# Mutational analysis of a nanobody against a possible transcriptional regulator

The target was a possible transcriptional regulatory protein from Mycobacteriales.

Target sequence: MALLLREAIGDTLRSARSGQGKTLREVSDSARVSLGYLSEVERGRKEASSELLAAICGALDVPLSQVLSEVSERLARREAPVAASEAALASTAGSLSGIDVATKVVIPQVRAMAAA

Starting nanobody (VHH), numbered sequentially along the chain: QLQLQESGPGLVKPSETLSLTCTVSGGSVTSYSYAQGWIRQPPGKGLEWIGHINAFGRTNYNPSLENRVTISVDTSKNQFSLKLSSVTAADTAVYYCARFELIDDDSAELVVRGQGTLVTVSS

In silico complex, binder last:
């Protein structure tokens, strides 16, 4: 299934927010949008206007140009020839499968440290 | 196609700092959906996650190592690095630089690994 532009934008915004450890409430308050609206934008269920996208990027303290570059990269990965993408994944999987099948590493992320 | 290449000394004296660099080609160290980091495999043992750093400079380290580990990024060179201080023979291992896809706040998935470099801690 093709990756929709609004989905790529939503994924990118969520990654930028989560990567900074910011909550939906923090960003929605700063961008002056409802928490529910921001959540729907991140899930790719709503398309933000140019004005709202700029406000959200400002609240995230990330350049809109960088967000669009990340969106372009996500779309490009889905547009890449299937053989090239599968070869890259197969090479990685083949390298790992020569030892064992465990490829997932559980990484303790910084939990929301609400008690602090 | 994205590739990761480790570089650094293969021999480190006890109590000194192990220092490795990973060069990324075919992709950027500053992608929001990925983190760059390190894993290691001591002789005869399984893989151990050391830590990773995201596009915003936030780090997550294995609690057993966190007092001795520093991971950093040089965006101008598209590289990231590992420093592990106060090494002992227990730190002898094959060290791999790695790219992780961030799944949620509690987990990430290894998606690319370098070829590995043996680092021996010995007098």
């Amino acid at each position: 299934m093709a990756l929709l532009l609004r989905e790529a934008i939503g994924d990118t915004l969520r990654s930028a927010r989560s990567g900074q450890g910011k909550t939906l409430r923090e960003v929605s308050d700063s961008a002056r949008v409802s928490l529910g609206y921001l959540s729907e934008v991140e899930r790719g269920r709503k398309e933000a206007s140019s004005e709202l996208l700029a406000a959200i990027c400002g609240a995230l303290d990330v350049p809109l140009s960088q967000v669009l570059s990340e969106v372009s990269e996500r779309l490009a990965r889905r547009e890449a020839p299937v053989a090239a993408s599968e070869a890259a994944l197969a090479s990685t999987a083949g390298s790992l499968s020569g030892i064992d099948v465990a490829t997932k590493v559980v990484i303790p992320q910084v939990r929301a440290m609400a008690a602090a | 196609q994205l590739q990761l290449q480790e570089s650094g000394p293969g021999l480190v004296k006890p109590s000194e700092t192990l220092s490795l660099t990973c060069t990324v080609s075919g992709g950027s160290v500053t992608s929001y959906s990925y983190a760059q980091g390190w894993i290691r495999q001591p002789p005869g043992k399984g893989l151990e996650w050391i830590g990773h750093i995201n596009a915003f400079g936030r780090t997550n380290y294995n609690p057993s190592l966190e007092n001795r580990v520093t991971i950093s990024v040089d965006t101008s060179k598209n590289q990231f690095s590992l420093k592990l201080s106060s090494v002992t023979a227990a730190d002898t291992a094959v060290y791999y630089c790695a790219r992780f896809e961030l799944i949620d706040d509690d987990s990430a998935e290894l998606v690319v690994r370098g070829q590995g470099t043996l680092v021996t801690v010995s007098s």

All structures and effects on binding were predicted by computation, and none was measured.

## 1. L102N

L102N in CDR3 ranked lower than the starting sequence, which remained the parent. Neither side chain held a steady target contact. In a shifted pose, nanobody H52 and A108 left target I107, while framework residues reached target I99 and P108, so the effect may have been indirect.

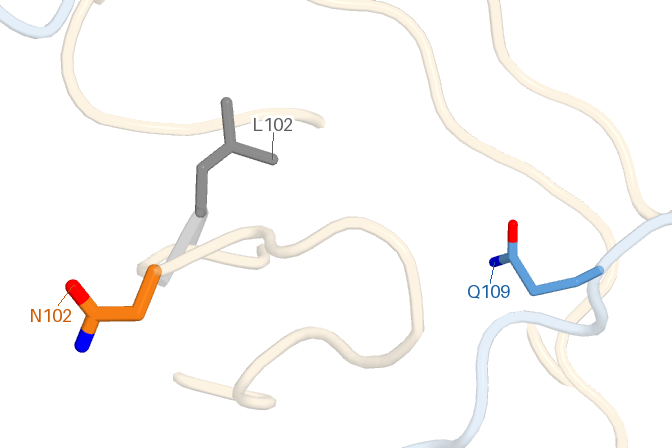
L102N near target Q109, with the old side chain gray, the new one orange and target residues blue. Dashes in these pictures mark polar contacts in a single prediction; the discussion ignores those that don't recur across predictions.

## 2. Y32T

Y32T in CDR1 was predicted to be strongly deleterious. The tyrosine had rested against target A16, V62, Q66, V67 and E70. Threonine reached only A16 and E70, and its additional hydrogen bond to E70 apparently could not replace a ring covering this partly hydrophobic patch.

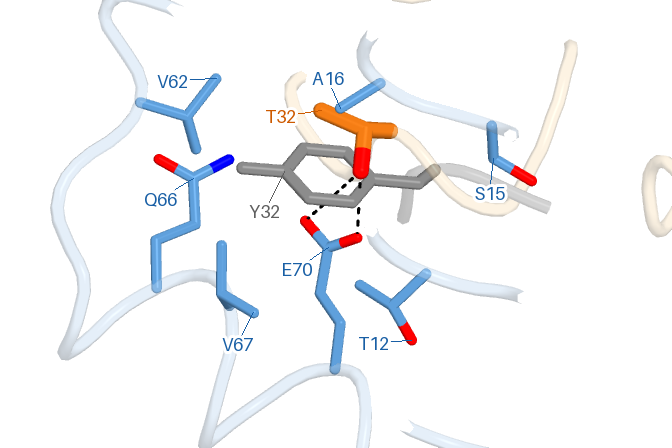
Y32T with target A16, V62, Q66, V67 and E70.

## 3. Y32S+F56H

Y32S+F56H ranked far lower than the parent sequence, and no reliable pose was obtained. F56 in CDR2 had covered target A16, G19, Q20 and V62, sharing A16 and V62 with nanobody Y32. Smaller, more polar residues probably disrupted this joint packing, although their separate effects were unresolved.

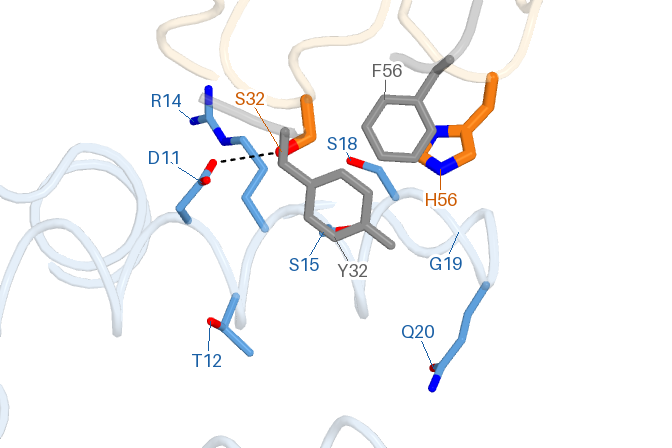
Y32S+F56H with target T12, R14, S15, S18, G19 and Q20.

## 4. S33D+L110Y

The S33D+L110Y variant was expected to be a much weaker binder and could not be placed confidently on the target. Nanobody S33 had only grazed target S15, R74 and R77, and L110 had no stable contact. These contacts did not identify the mutation responsible.

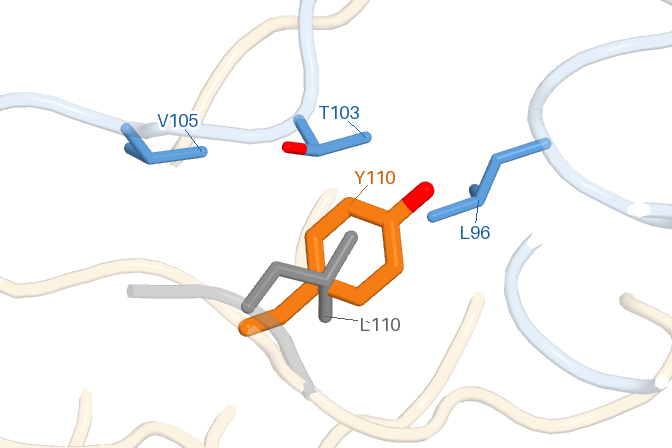
L110Y laid onto the parent pose, with target L96, T103 and V105.

## 5. S31L+S33D

Combining two CDR1 mutations, S31L+S33D, was predicted to be strongly deleterious and left the pose uncertain. A leucine side chain could not supply the hydrogen bond from nanobody S31 to target E70. S33D, shared with the previous variant, was another possible cause.

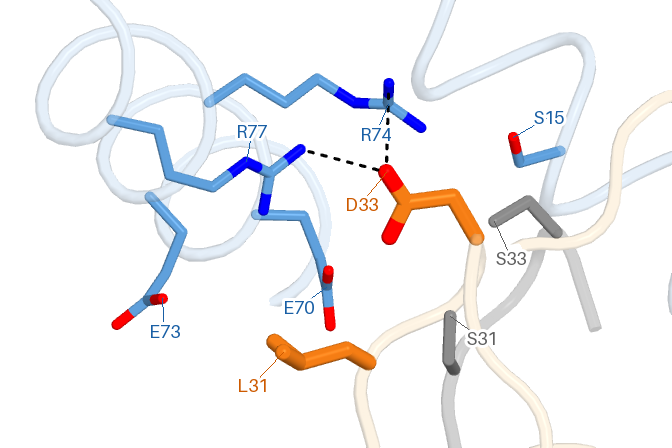
S31L+S33D with target S15, E70, E73, R74 and R77.

## 6. F56S

With F56S, the nanobody ranked far lower. Serine hydrogen-bonded to the backbone of target G19 and still touched Q20, but no longer reached A16 or V62, and the pose moved. Nonpolar coverage seemed more valuable here than an added polar bond.

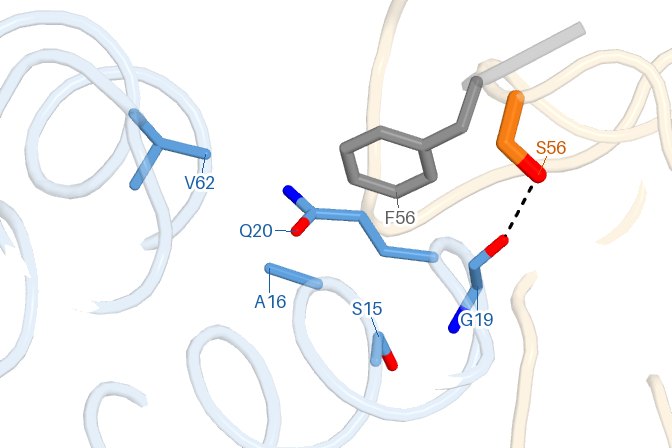
F56S with target S15, A16, G19, Q20 and V62.

## 7. V111L

V111L in CDR3 was predicted to be deleterious. Neither valine nor the larger leucine engaged the target consistently, so the contacts offered no explanation.

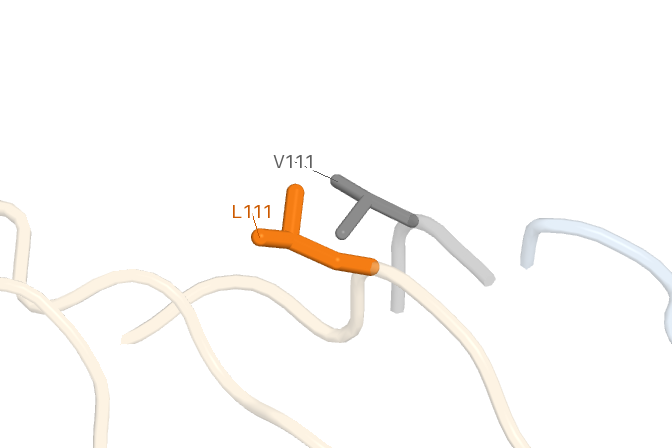
V111L, with no target residue close enough to be drawn.

## 8. F56I

F56I was expected to give a much weaker binder. Isoleucine only brushed target Q20, and in the altered pose nanobody Y32 and Y34 lost their packing against target E70 and R77, respectively. Hydrophobicity alone appeared insufficient without the reach and flat face of the ring.

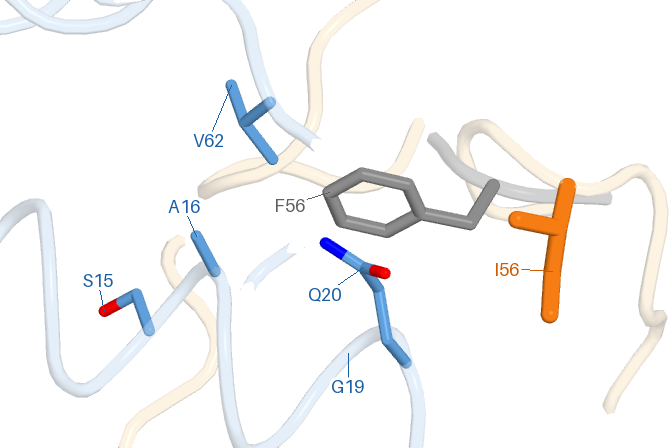
F56I with target S15, A16, G19, Q20 and V62.

## 9. S31R+V111N

S31R+V111N ranked higher and became the parent sequence. Whereas serine had hydrogen-bonded to target E70, arginine lay against E70, hydrogen-bonded to S69 and formed a salt bridge with E73. Nanobody N111 lightly touched target R77, and a pose shift added a backbone hydrogen bond between nanobody T30 and target Q66. A long cationic side chain plausibly suited this acidic stretch of helix, but neither mutation was tested alone.

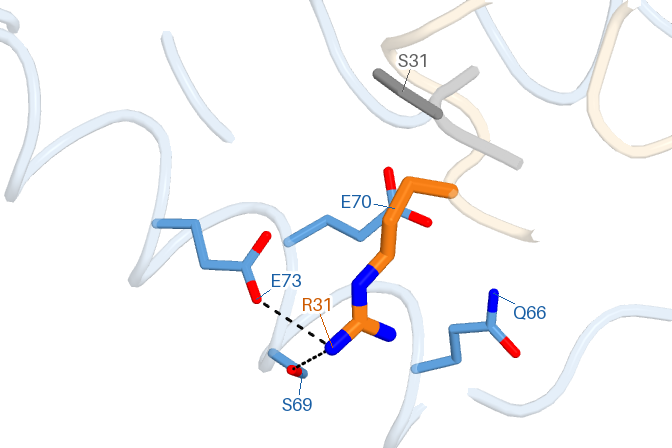
S31R with target Q66, S69, E70 and E73.

## 10. L102N

On the new parent sequence, L102N was predicted to be roughly neutral and was not retained. Leucine had marginal contact with target S15 and R74, and asparagine with S15 alone. Nanobody R58 lost a hydrogen bond to the backbone of target Q20.

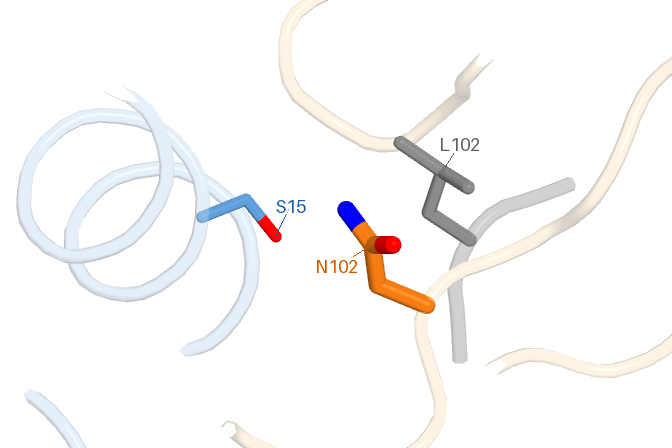
L102N beside target S15.

## 11. A108Y

A108Y in CDR3 was predicted to be beneficial and was carried forward. Tyrosine, like alanine, only skimmed target V105 and V106. However, the pose changed, bringing nanobody L102 against target S15 and nanobody D105 against target S18. The gain may therefore have come from repositioning the loop.

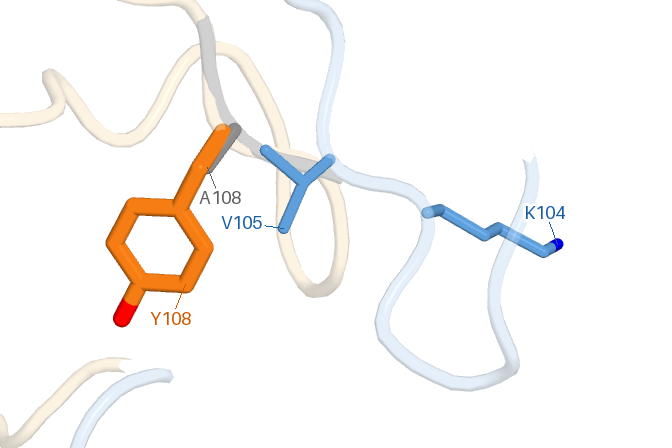
A108Y with target K104 and V105, the earlier nanobody laid onto the new pose.

## 12. F56T

The F56T variant ranked far lower than its parent sequence. Threonine kept contact with target Q20 but gave up A16, G19 and V62. As with serine and isoleucine, the likely cost was the missing aromatic surface.

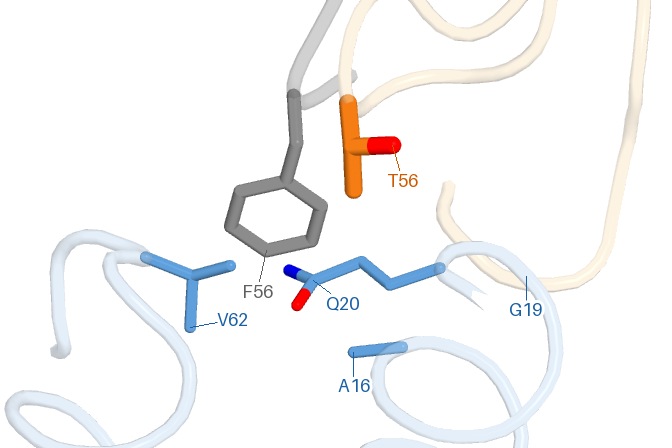
F56T with target A16, G19, Q20 and V62.

## 13. Y32F

Y32F was expected to yield a weaker binder. Phenylalanine preserved the packing and the backbone hydrogen bond to target E70, and also reached target T12 in a shifted pose. The tyrosine hydroxyl thus seemed useful, although the contacts did not show why.

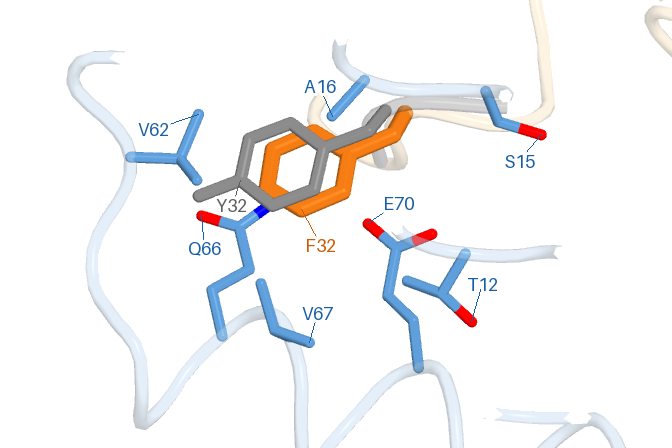
Y32F with target T12, S15, A16, V62, Q66, V67 and E70.

## 14. S33D+D105I

S33D+D105I was predicted to be strongly deleterious. Nanobody S33 had hydrogen-bonded to target E70; aspartate instead placed a like charge near it, while forming a salt bridge with target R74. At nanobody position 105, isoleucine touched target S18 and G21 but forfeited the salt bridge to R14. The shifted pose also paired nanobody R31 with target E70 while bringing it near the cationic R74 and R77. Either mutation could have upset the charge pairing.

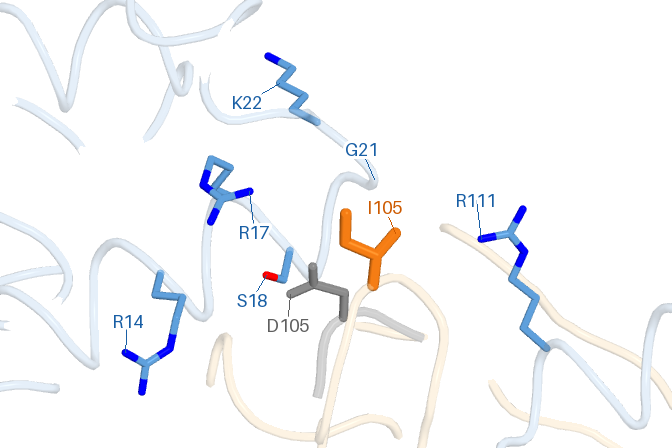
D105I with target R14, R17, S18 and G21.

## 15. R31E

The charge reversal R31E ranked far lower. The salt bridge to target E73 gave way to a close approach of like charges, and the hydrogen bond to target S69 disappeared. This supported a preference for positive over negative charge at nanobody position 31.

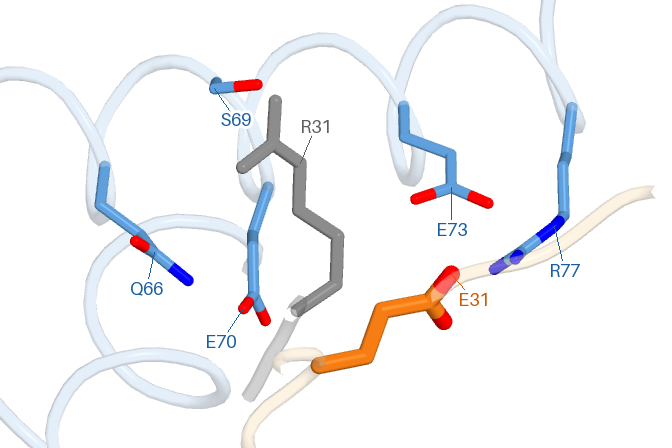
R31E with target Q66, S69, E70, E73 and R77.

## 16. D106G

D106G in CDR3 was predicted to be approximately neutral, and the parent sequence was kept. Neither residue had a persistent target contact. Nanobody D105 lost its contacts with target R14 and S18, perhaps offset by a new backbone hydrogen bond between nanobody D104 and target R14.

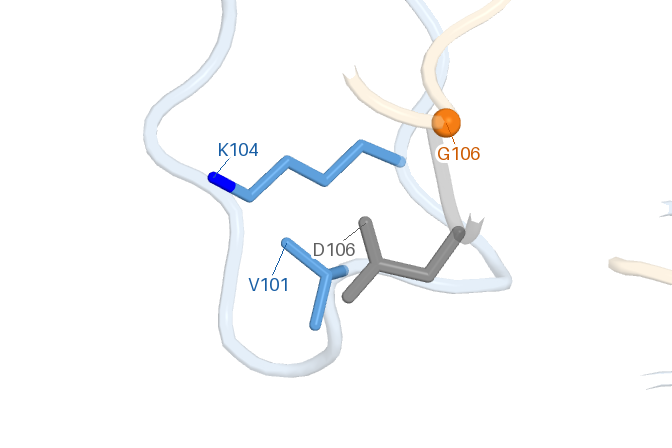
D106G near target V101 and K104.

## 17. F100I

The CDR3 variant F100I was expected to be a weaker binder. Phenylalanine had lain against target V105 and I107, whereas isoleucine scarcely reached I107. Nanobody L102 and D105 also lost packing against target S15 and S18, suggesting that the ring helped position the loop.

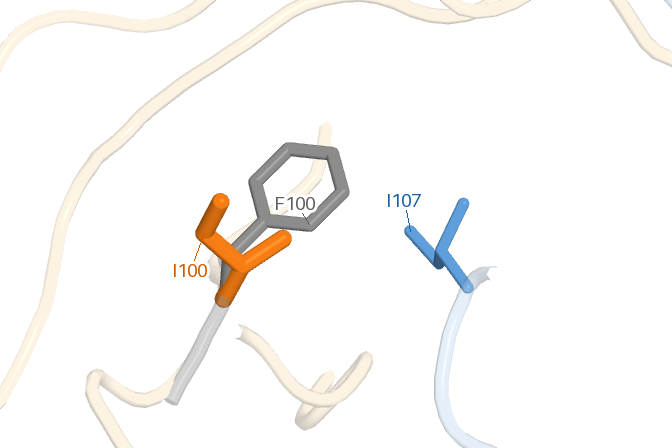
F100I with target I107, the earlier nanobody laid onto the new pose.

## 18. L102N

Introduced into the parent sequence carrying A108Y, L102N ranked higher and was retained. Asparagine kept leucine's contact with target S15 and added hydrogen bonds to R14 and S15. As the pose adjusted, nanobody E101 formed a salt bridge with target R74, and nanobody D105 exchanged its salt bridge to target R14 for a backbone hydrogen bond to S18. Previously deleterious and then neutral in the predictions, this mutation probably helped only once the loop lay close enough for the amide to find partners.

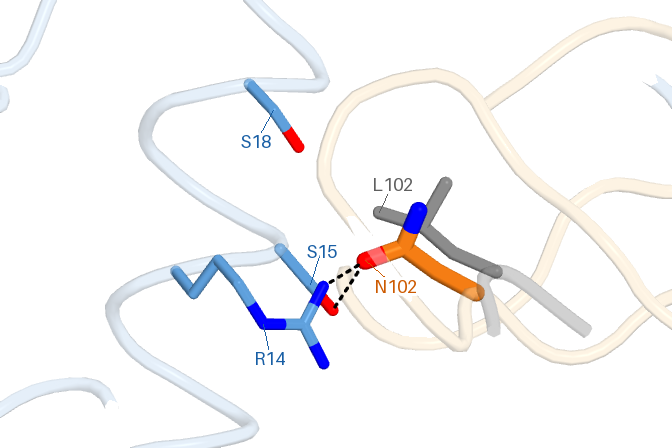
L102N with target R14, S15 and S18.

## Final design and interface preferences

The best design, S31R+L102N+A108Y+V111N, ranked far higher than the starting nanobody and had a confidently predicted interface.

Final sequence: QLQLQESGPGLVKPSETLSLTCTVSGGSVTRYSYAQGWIRQPPGKGLEWIGHINAFGRTNYNPSLENRVTISVDTSKNQFSLKLSSVTAADTAVYYCARFENIDDDSYELNVRGQGTLVTVSS

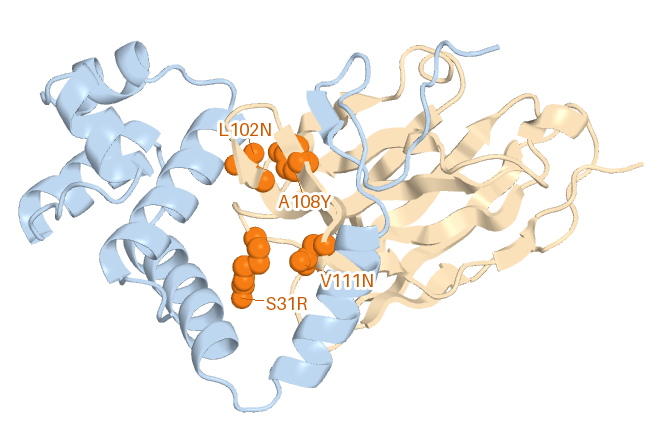
The final complex, with the target pale blue, the nanobody pale orange and side chains differing from the start as orange spheres.

The predictions favored an aromatic core of nanobody Y32 and F56 over the target patch around A16 and V62. Tyrosine outranked phenylalanine and threonine at position 32, and phenylalanine far outranked serine, isoleucine and threonine at position 56.

Around this core, the favored design matched the target's polar surface. Nanobody R31 paired with target E73, while the small, uncharged S33 hydrogen-bonded to target E70 and R74. In CDR3, N102 hydrogen-bonded to target R14 and S15, and the acidic E101 and D105 paired with target R74 and R17, respectively. Aromatic residues were also preferred at nanobody positions 100 and 108, possibly for loop placement, since neither made a steady contact in the final complex.

The predictions disfavored removing either core ring, placing a negative charge at nanobody position 31, and replacing V111 with leucine. Every variant containing S33D also ranked far lower, although that mutation was never isolated. Asparagine was favored at position 102 only after the other retained mutations were in place.